# Side-chain replacements in a minibinder against an AlpA family protein

The target was an AlpA family phage regulatory protein from Betaproteobacteria: MSNQLIRVKELAKLLCVSDTIIWNWVNPNNRRYHPEFPKPIKISPNVTAWRKSEITAYLDQLAAEQQNPLDKPTSKGQ

The starting design was a 92-residue minibinder: SEELIREFEEIVNGLGSELFKELFERSRRSGTMLALYRAARAIIPIMSAAEEADDKKLSKAERRRKRRERLRLSALFPRLAEAVKAEQAAAQ

Co-folded model of the target and the binder:
Amino acid sequence: MSNQLIRVKELAKLLCVSDTIIWNWVNPNNRRYHPEFPKPIKISPNVTAWRKSEITAYLDQLAAEQQNPLDKPTSKGQ
Amino acid sequence: SEELIREFEEIVNGLGSELFKELFERSRRSGTMLALYRAARAIIPIMSAAEEADDKKLSKAERRRKRRERLRLSALFPRLAEAVKAEQAAAQ
């Protein structure tokens, strides 16, 4: 049962990115917003965390998905 | 092939991500090239997105190291795809 709560610095370490990137990914007003990335949980007004199990499920989804959202065919960008 | 698996392991170890290591190890235990291919498919977009964001909290040396490992994995990806095709053909 993986209900472990992890804060942004631990999540950043686990994913090998900085905490700034993670905040960009969950902010709908950021140009780098990732709507599919697990949303954080507010434990208190000043404390935000993720369930580790939701992060691992996200990776499993990316691994299983035939059309990865980050790899979707796009126009030539022209 | 065992060479592809060894290269992938080196890349994952170079990235230093515990979650990517866990995904790689689970994929290796399944015993199929398809599982390894899918693991790479999950990792590459995450690293590419982080690079595109130009994460200035990381040192220049660390950004260069991570980009090098992601590029190695991206180069490995078509070779993994060919291994999957060979595996599926052999299973028929």

The site had a hydrophobic centre, including target Leu14, Leu15, Val17, Ile21, Trp25, Leu59 and Leu62, with charged residues such as Arg32 and Asp60 around it. The binder met it mainly through helices 2 and 3 and the adjoining loops. All structures and binding effects described here were computed, not measured.

Each step modified the incumbent, the best design up to that point. Residues belong to the binder unless identified as the target's.

## Step 1. Glu52 to Met

Glu52, in helix 3, hydrogen-bonded through its backbone to target Arg32. The predicted effect of methionine was neutral, and the incumbent stayed. Met52 only grazed that arginine, suggesting that the original contact contributed little.

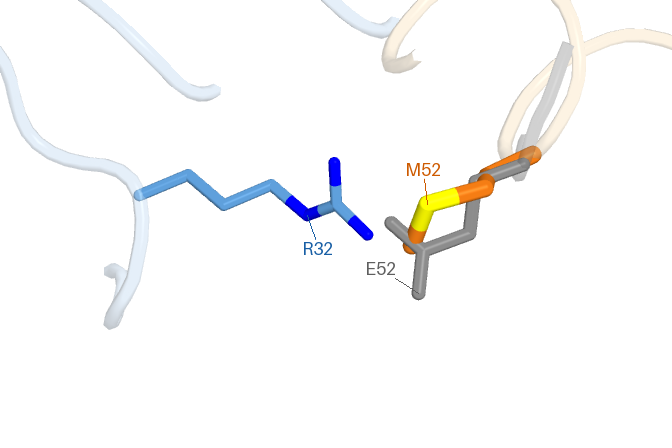
Glu52 to Met beside target Arg32, with the old binder overlaid on the new pose (old side chain gray, new orange, target blue). Dashes in these pictures mark polar contacts in a single prediction; the text counts only contacts that most of the models share.

## Step 2. Ala50 to Val

Ala50, in helix 3, rested against target Val17. Valine was predicted to destabilize the complex and was rejected. No reliable pose emerged; the branched side chain may have needed more room than was available.

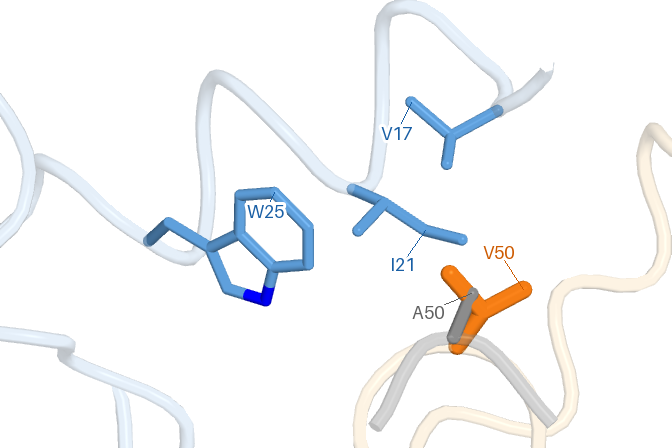
Ala50 to Val, with target Val17, Ile21 and Trp25.

## Step 3. Glu18 to Ala

Glu18, in helix 2, lay against target Leu14. Alanine was predicted to be tolerated but was not adopted. It scarcely reached the leucine, so this packing appeared dispensable.

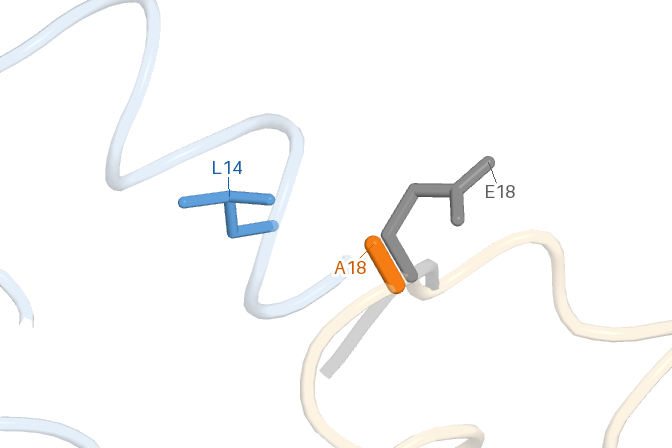
Glu18 to Ala, with target Leu14.

## Step 4. Ser17 to Asp

The loop residue Ser17 hydrogen-bonded to the backbone of target Leu14. The predicted effect of aspartate was strongly negative, and serine stayed. The pose was uncertain, but a carboxylate cannot donate a hydrogen bond and may have been repelled by backbone carbonyls.

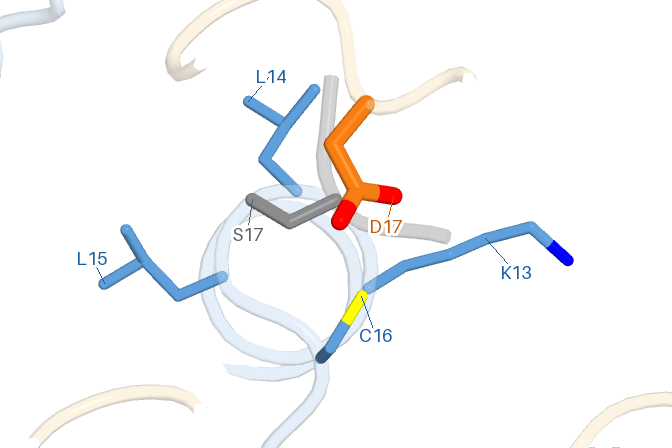
Ser17 to Asp, with target Lys13, Leu14, Leu15 and Cys16.

## Step 5. Ile46 to Ala, Glu52 to Gln, Ala53 to Lys

In helix 3, Ile46 touched target Trp25 and Leu62, Glu52 bonded to target Arg32, and Ala53 met target Ile21 and Arg32. The combination was predicted to be severely damaging and was discarded. No dependable pose resulted. Lost hydrophobic packing or lysine repelling the target's arginine could have been responsible, but neither was isolated.

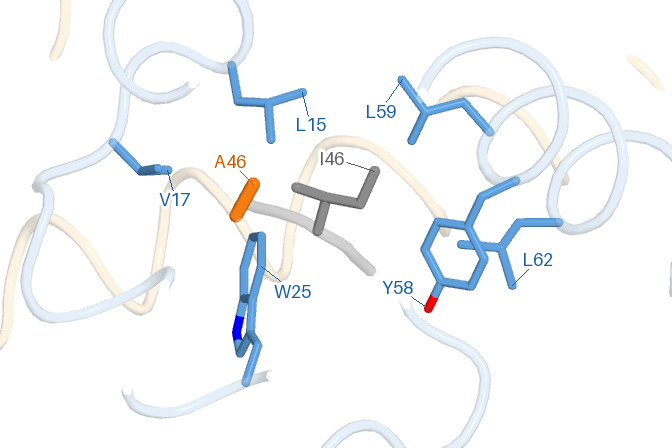
Ile46 to Ala, with target residues including Trp25, Tyr58 and Leu62.

## Step 6. Ala49 to Asp

Ala49, in helix 3, sat against target Trp25. Aspartate was predicted to stabilize the complex greatly, and this variant became the incumbent. Asp49 formed a hydrogen bond to target Trp25 and a salt bridge with target Arg32, plausibly because both offer donors to a carboxylate. Glu18 also gained a salt bridge to target Lys52, so the benefit may not have been entirely local.

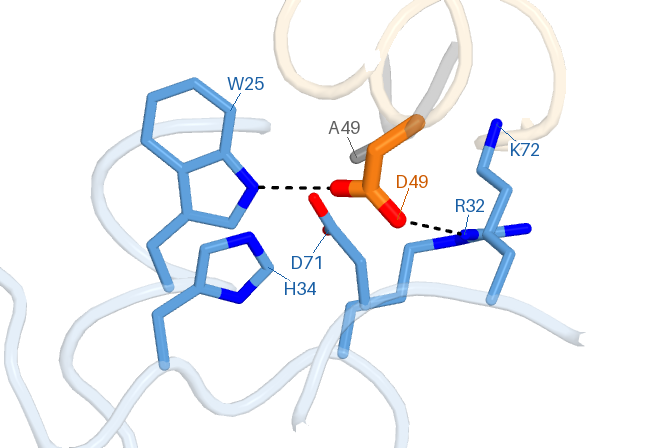
Ala49 to Asp, with target residues including Trp25, Arg32 and His34.

## Step 7. Arg41 to Tyr, Ala50 to Leu, Asp55 to Val

In helix 3, Arg41 bonded to the backbone of target Ala63 and Glu65 and touched target Gln66, while Ala50 brushed target Val17 and Ile21. The loop residue Asp55 hydrogen-bonded to target Ser18 and touched target Ile21. The predicted effect was strongly negative, leaving the incumbent in place. Without a trustworthy pose, crowding at position 50 and lost hydrogen bonds remained only possible causes.

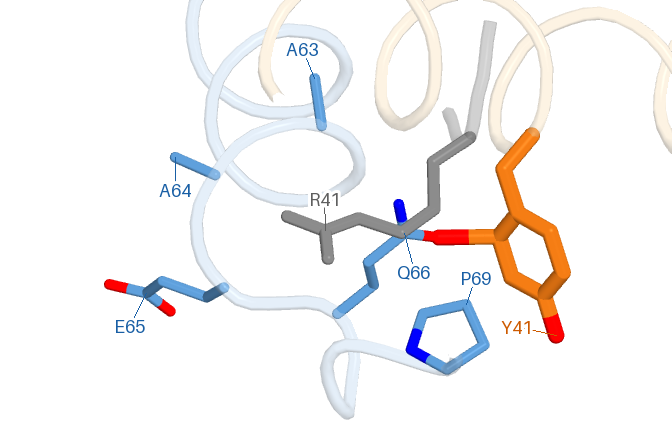
Arg41 to Tyr, with target residues including Ala63, Glu65 and Gln66.

## Step 8. Phe20 to Tyr

Phe20, in helix 2, contacted target Leu15. Tyrosine was predicted to be damaging and was not kept. It added a hydrogen bond to that leucine's backbone and contact with target Leu59. However, Leu19 lost its backbone bond to target Leu14, and Lys57 its salt bridge to target Asp19, losses that perhaps outweighed the gains.

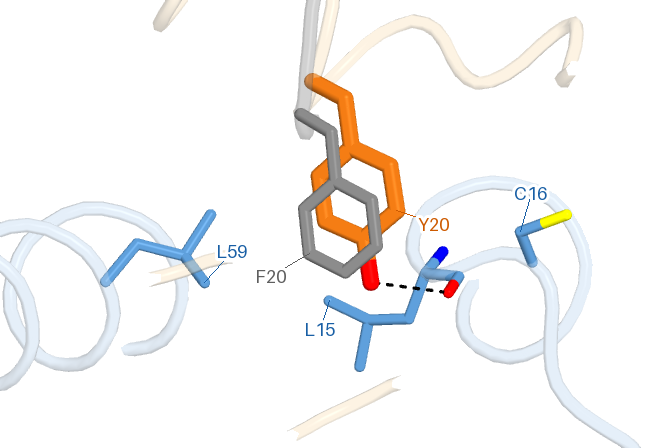
Phe20 to Tyr, with target Leu15, Cys16 and Leu59.

## Step 9. Phe20 to Tyr, Pro45 to Arg, Lys66 to Leu

Phe20 touched target Leu15, and Pro45 in helix 3 had no consistent partner. Lys66, in helix 4, lay against target Cys16 and bonded to its backbone. Together the replacements were predicted to be advantageous, and all were carried forward.

Tyr20 bonded to the backbone of target Leu15, Arg45 formed a salt bridge with target Asp71, and Leu66 touched target Cys16. Asp49 gained a hydrogen bond to target His34, while Leu19 again lost its backbone bond. Since tyrosine alone had been unfavorable, the gain probably required at least one accompanying replacement.

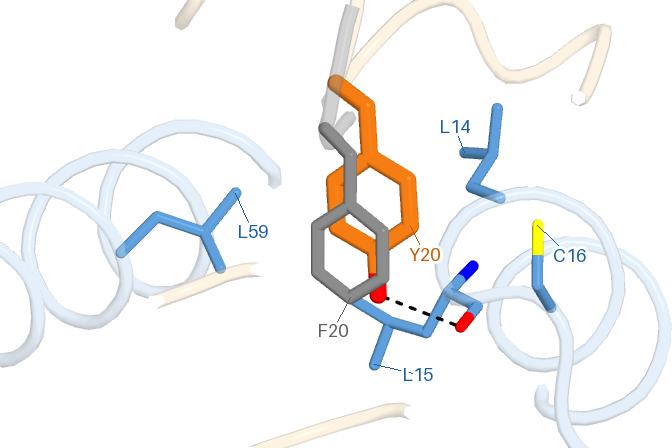
Phe20 to Tyr, with target Leu14, Leu15, Cys16 and Leu59.

## Step 10. Arg26 to Asn, Ala42 to Met, Asp55 to Leu

Arg26, in helix 2, paired with target Asp60; Ala42, in helix 3, nestled against target Leu62 and Ala63; and Asp55 bonded to target Ser18. The set was predicted to destabilize the complex severely and was dropped. No pose was reliable. As in step 7, a hydrophobic residue had displaced Asp55, although crowding or the missing salt bridge could equally have mattered.

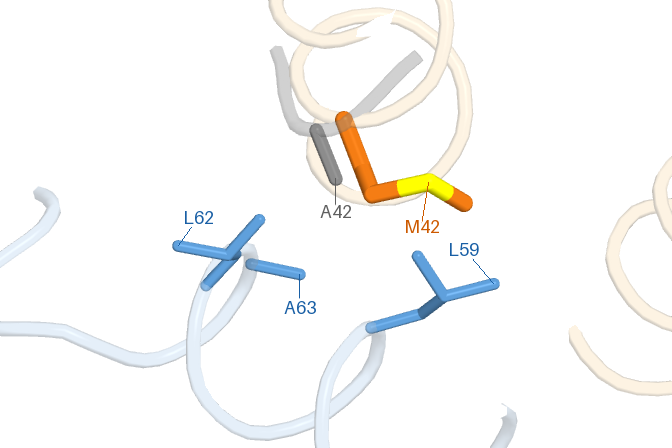
Ala42 to Met, with target Leu59, Leu62 and Ala63.

## Step 11. Lys21 to Arg

Lys21, in helix 2, made no persistent target contact. Arginine was predicted to make little difference, and the incumbent stood. It likewise found no partner, which probably explained the result.

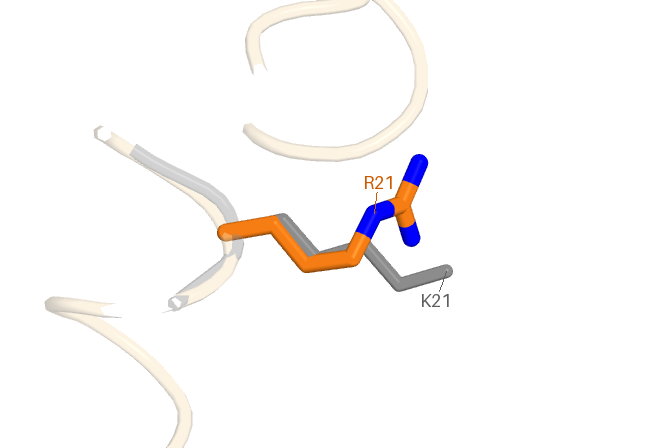
Lys21 to Arg, with no target residue close enough to draw.

## Step 12. Leu15 to Trp

The binder's Leu15, in helix 1, touched target Cys16. Tryptophan was predicted to be tolerated, but leucine was retained. The larger ring met the same cysteine, and contacts gained and lost elsewhere may have cancelled out.

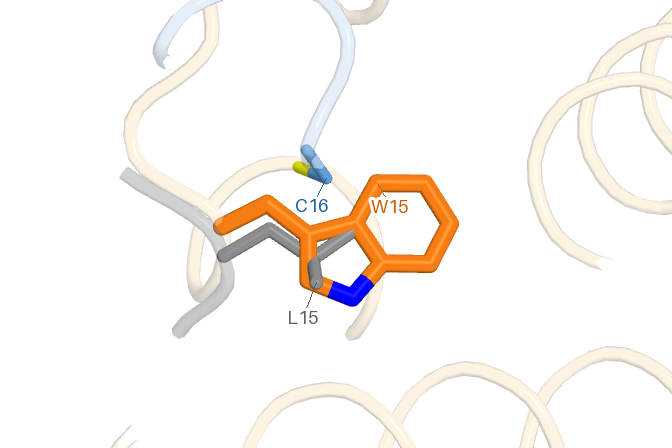
Binder Leu15 to Trp, with target Cys16.

## Step 13. Ala53 to Gln

Ala53 leaned on target Arg32. The predicted effect of glutamine was negligible, so alanine stayed. Gln53 additionally reached target Ile21 and hydrogen-bonded to target Asn24, but the bond may merely have repaid the cost of displacing water.

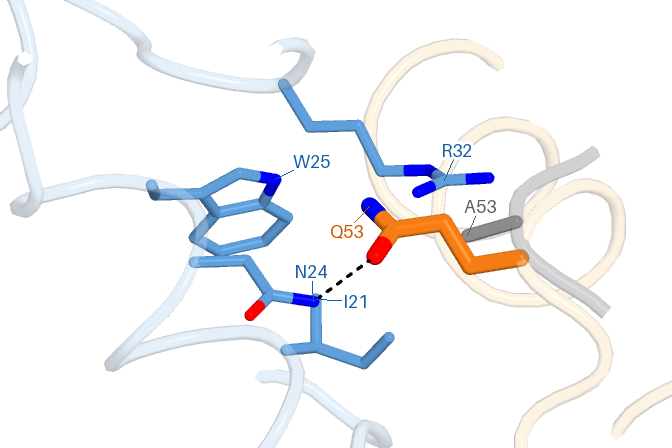
Ala53 to Gln, with target Ile21, Asn24, Trp25 and Arg32.

## Step 14. Arg41 to Gly

Arg41 hydrogen-bonded to the backbone of target Ala63 and Glu65. The predicted effect of glycine was positive, giving a new incumbent. Gly41 hardly reached target Gln66, but Leu34 now met target Asn68, and Tyr37 met target Gln66 and Pro69. Removing the long side chain may have let helix 3 settle against this stretch.

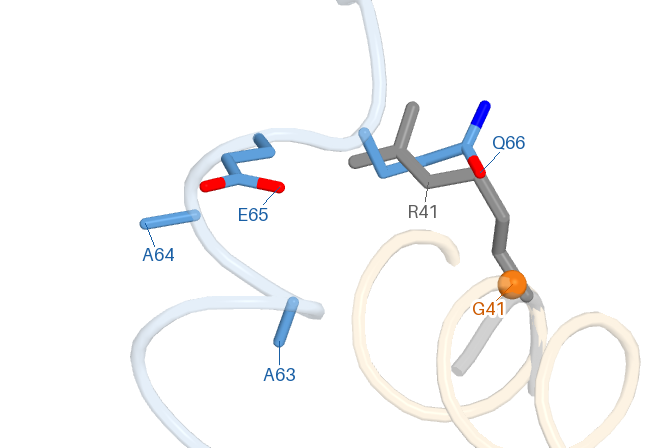
Arg41 to Gly, with target Ala63, Ala64, Glu65 and Gln66.

## Step 15. Asp49 to Ala

By now, the only steady contact of Asp49 was its hydrogen bond to target His34. Restoring alanine was predicted to be tolerated, though the incumbent kept aspartate. Ala49 skimmed target Trp25 and His34, and Ile46 gained contact with that tryptophan. The contrast with step 6 suggested that aspartate's value depended on its surroundings, perhaps on pairing with target Arg32.

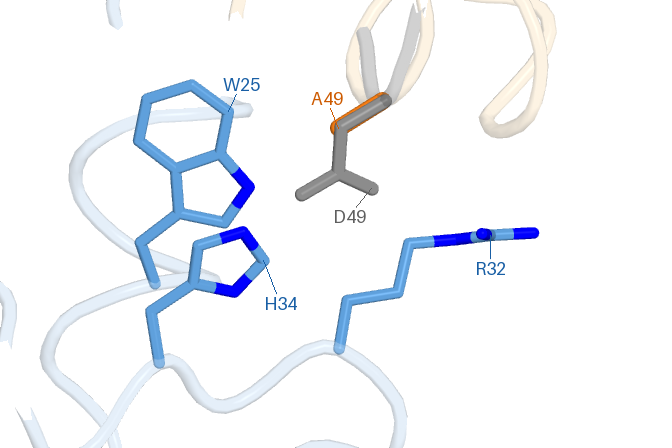
Asp49 to Ala, with target Trp25, Arg32 and His34.

## Step 16. Arg45 to Met, Ala86 to Lys, Gln88 to Glu

Arg45 now touched target Leu62 and formed a salt bridge with target Glu65. In helix 4, Ala86 had no regular partner, and Gln88 touched target Leu70. The predicted effect was neutral, and none was adopted. Met45 and Glu88 preserved the packing while Lys86 stayed unengaged, suggesting that the salt bridge was dispensable.

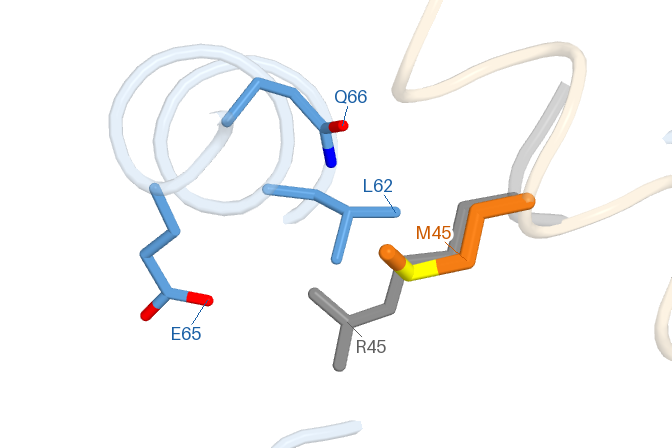
Arg45 to Met, with target Leu62, Glu65 and Gln66.

## The final design

The best design, from step 14, was predicted to form a far more stable complex than the start. It carried Phe20 to Tyr, Arg41 to Gly, Pro45 to Arg, Ala49 to Asp and Lys66 to Leu.

Its sequence was: SEELIREFEEIVNGLGSELYKELFERSRRSGTMLALYRAAGAIIRIMSDAEEADDKKLSKAERRRLRRERLRLSALFPRLAEAVKAEQAAAQ

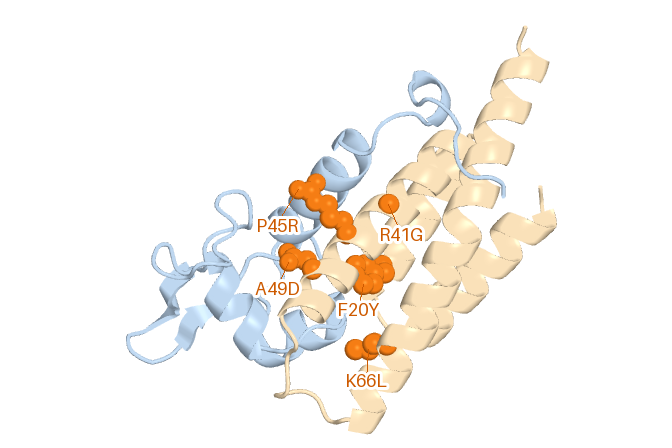
The final complex, with the target pale blue, the binder pale orange and side chains differing from the start as orange spheres.

## What this target wants from a binder

The predictions favored hydrophobic packing edged with polar contacts. Leu19, Tyr20 and Leu66 covered target Leu14, Leu15 and Cys16, while Ala42 and Ile46 met target Leu62. Tyr37 and helix 4 extended the interface around target Pro69. Glu18 and Glu22 paired with target Lys52, and Arg26 with target Asp60.

Single replacements favored a small hydrogen-bond donor at position 17, alanine over valine at 50, and glycine over arginine at 41. Aspartate at 49 was strongly favored in one background but dispensable later. Tyr20, Arg45 and Leu66 were supported only as a set.

The predictions argued against a carboxylate at 17, added bulk at 50, and Tyr20 alone. Less certainly, because the evidence came from combinations, they disfavored shrinking Ile46, enlarging Ala42, removing Arg26, placing lysine at 53, or making Asp55 hydrophobic.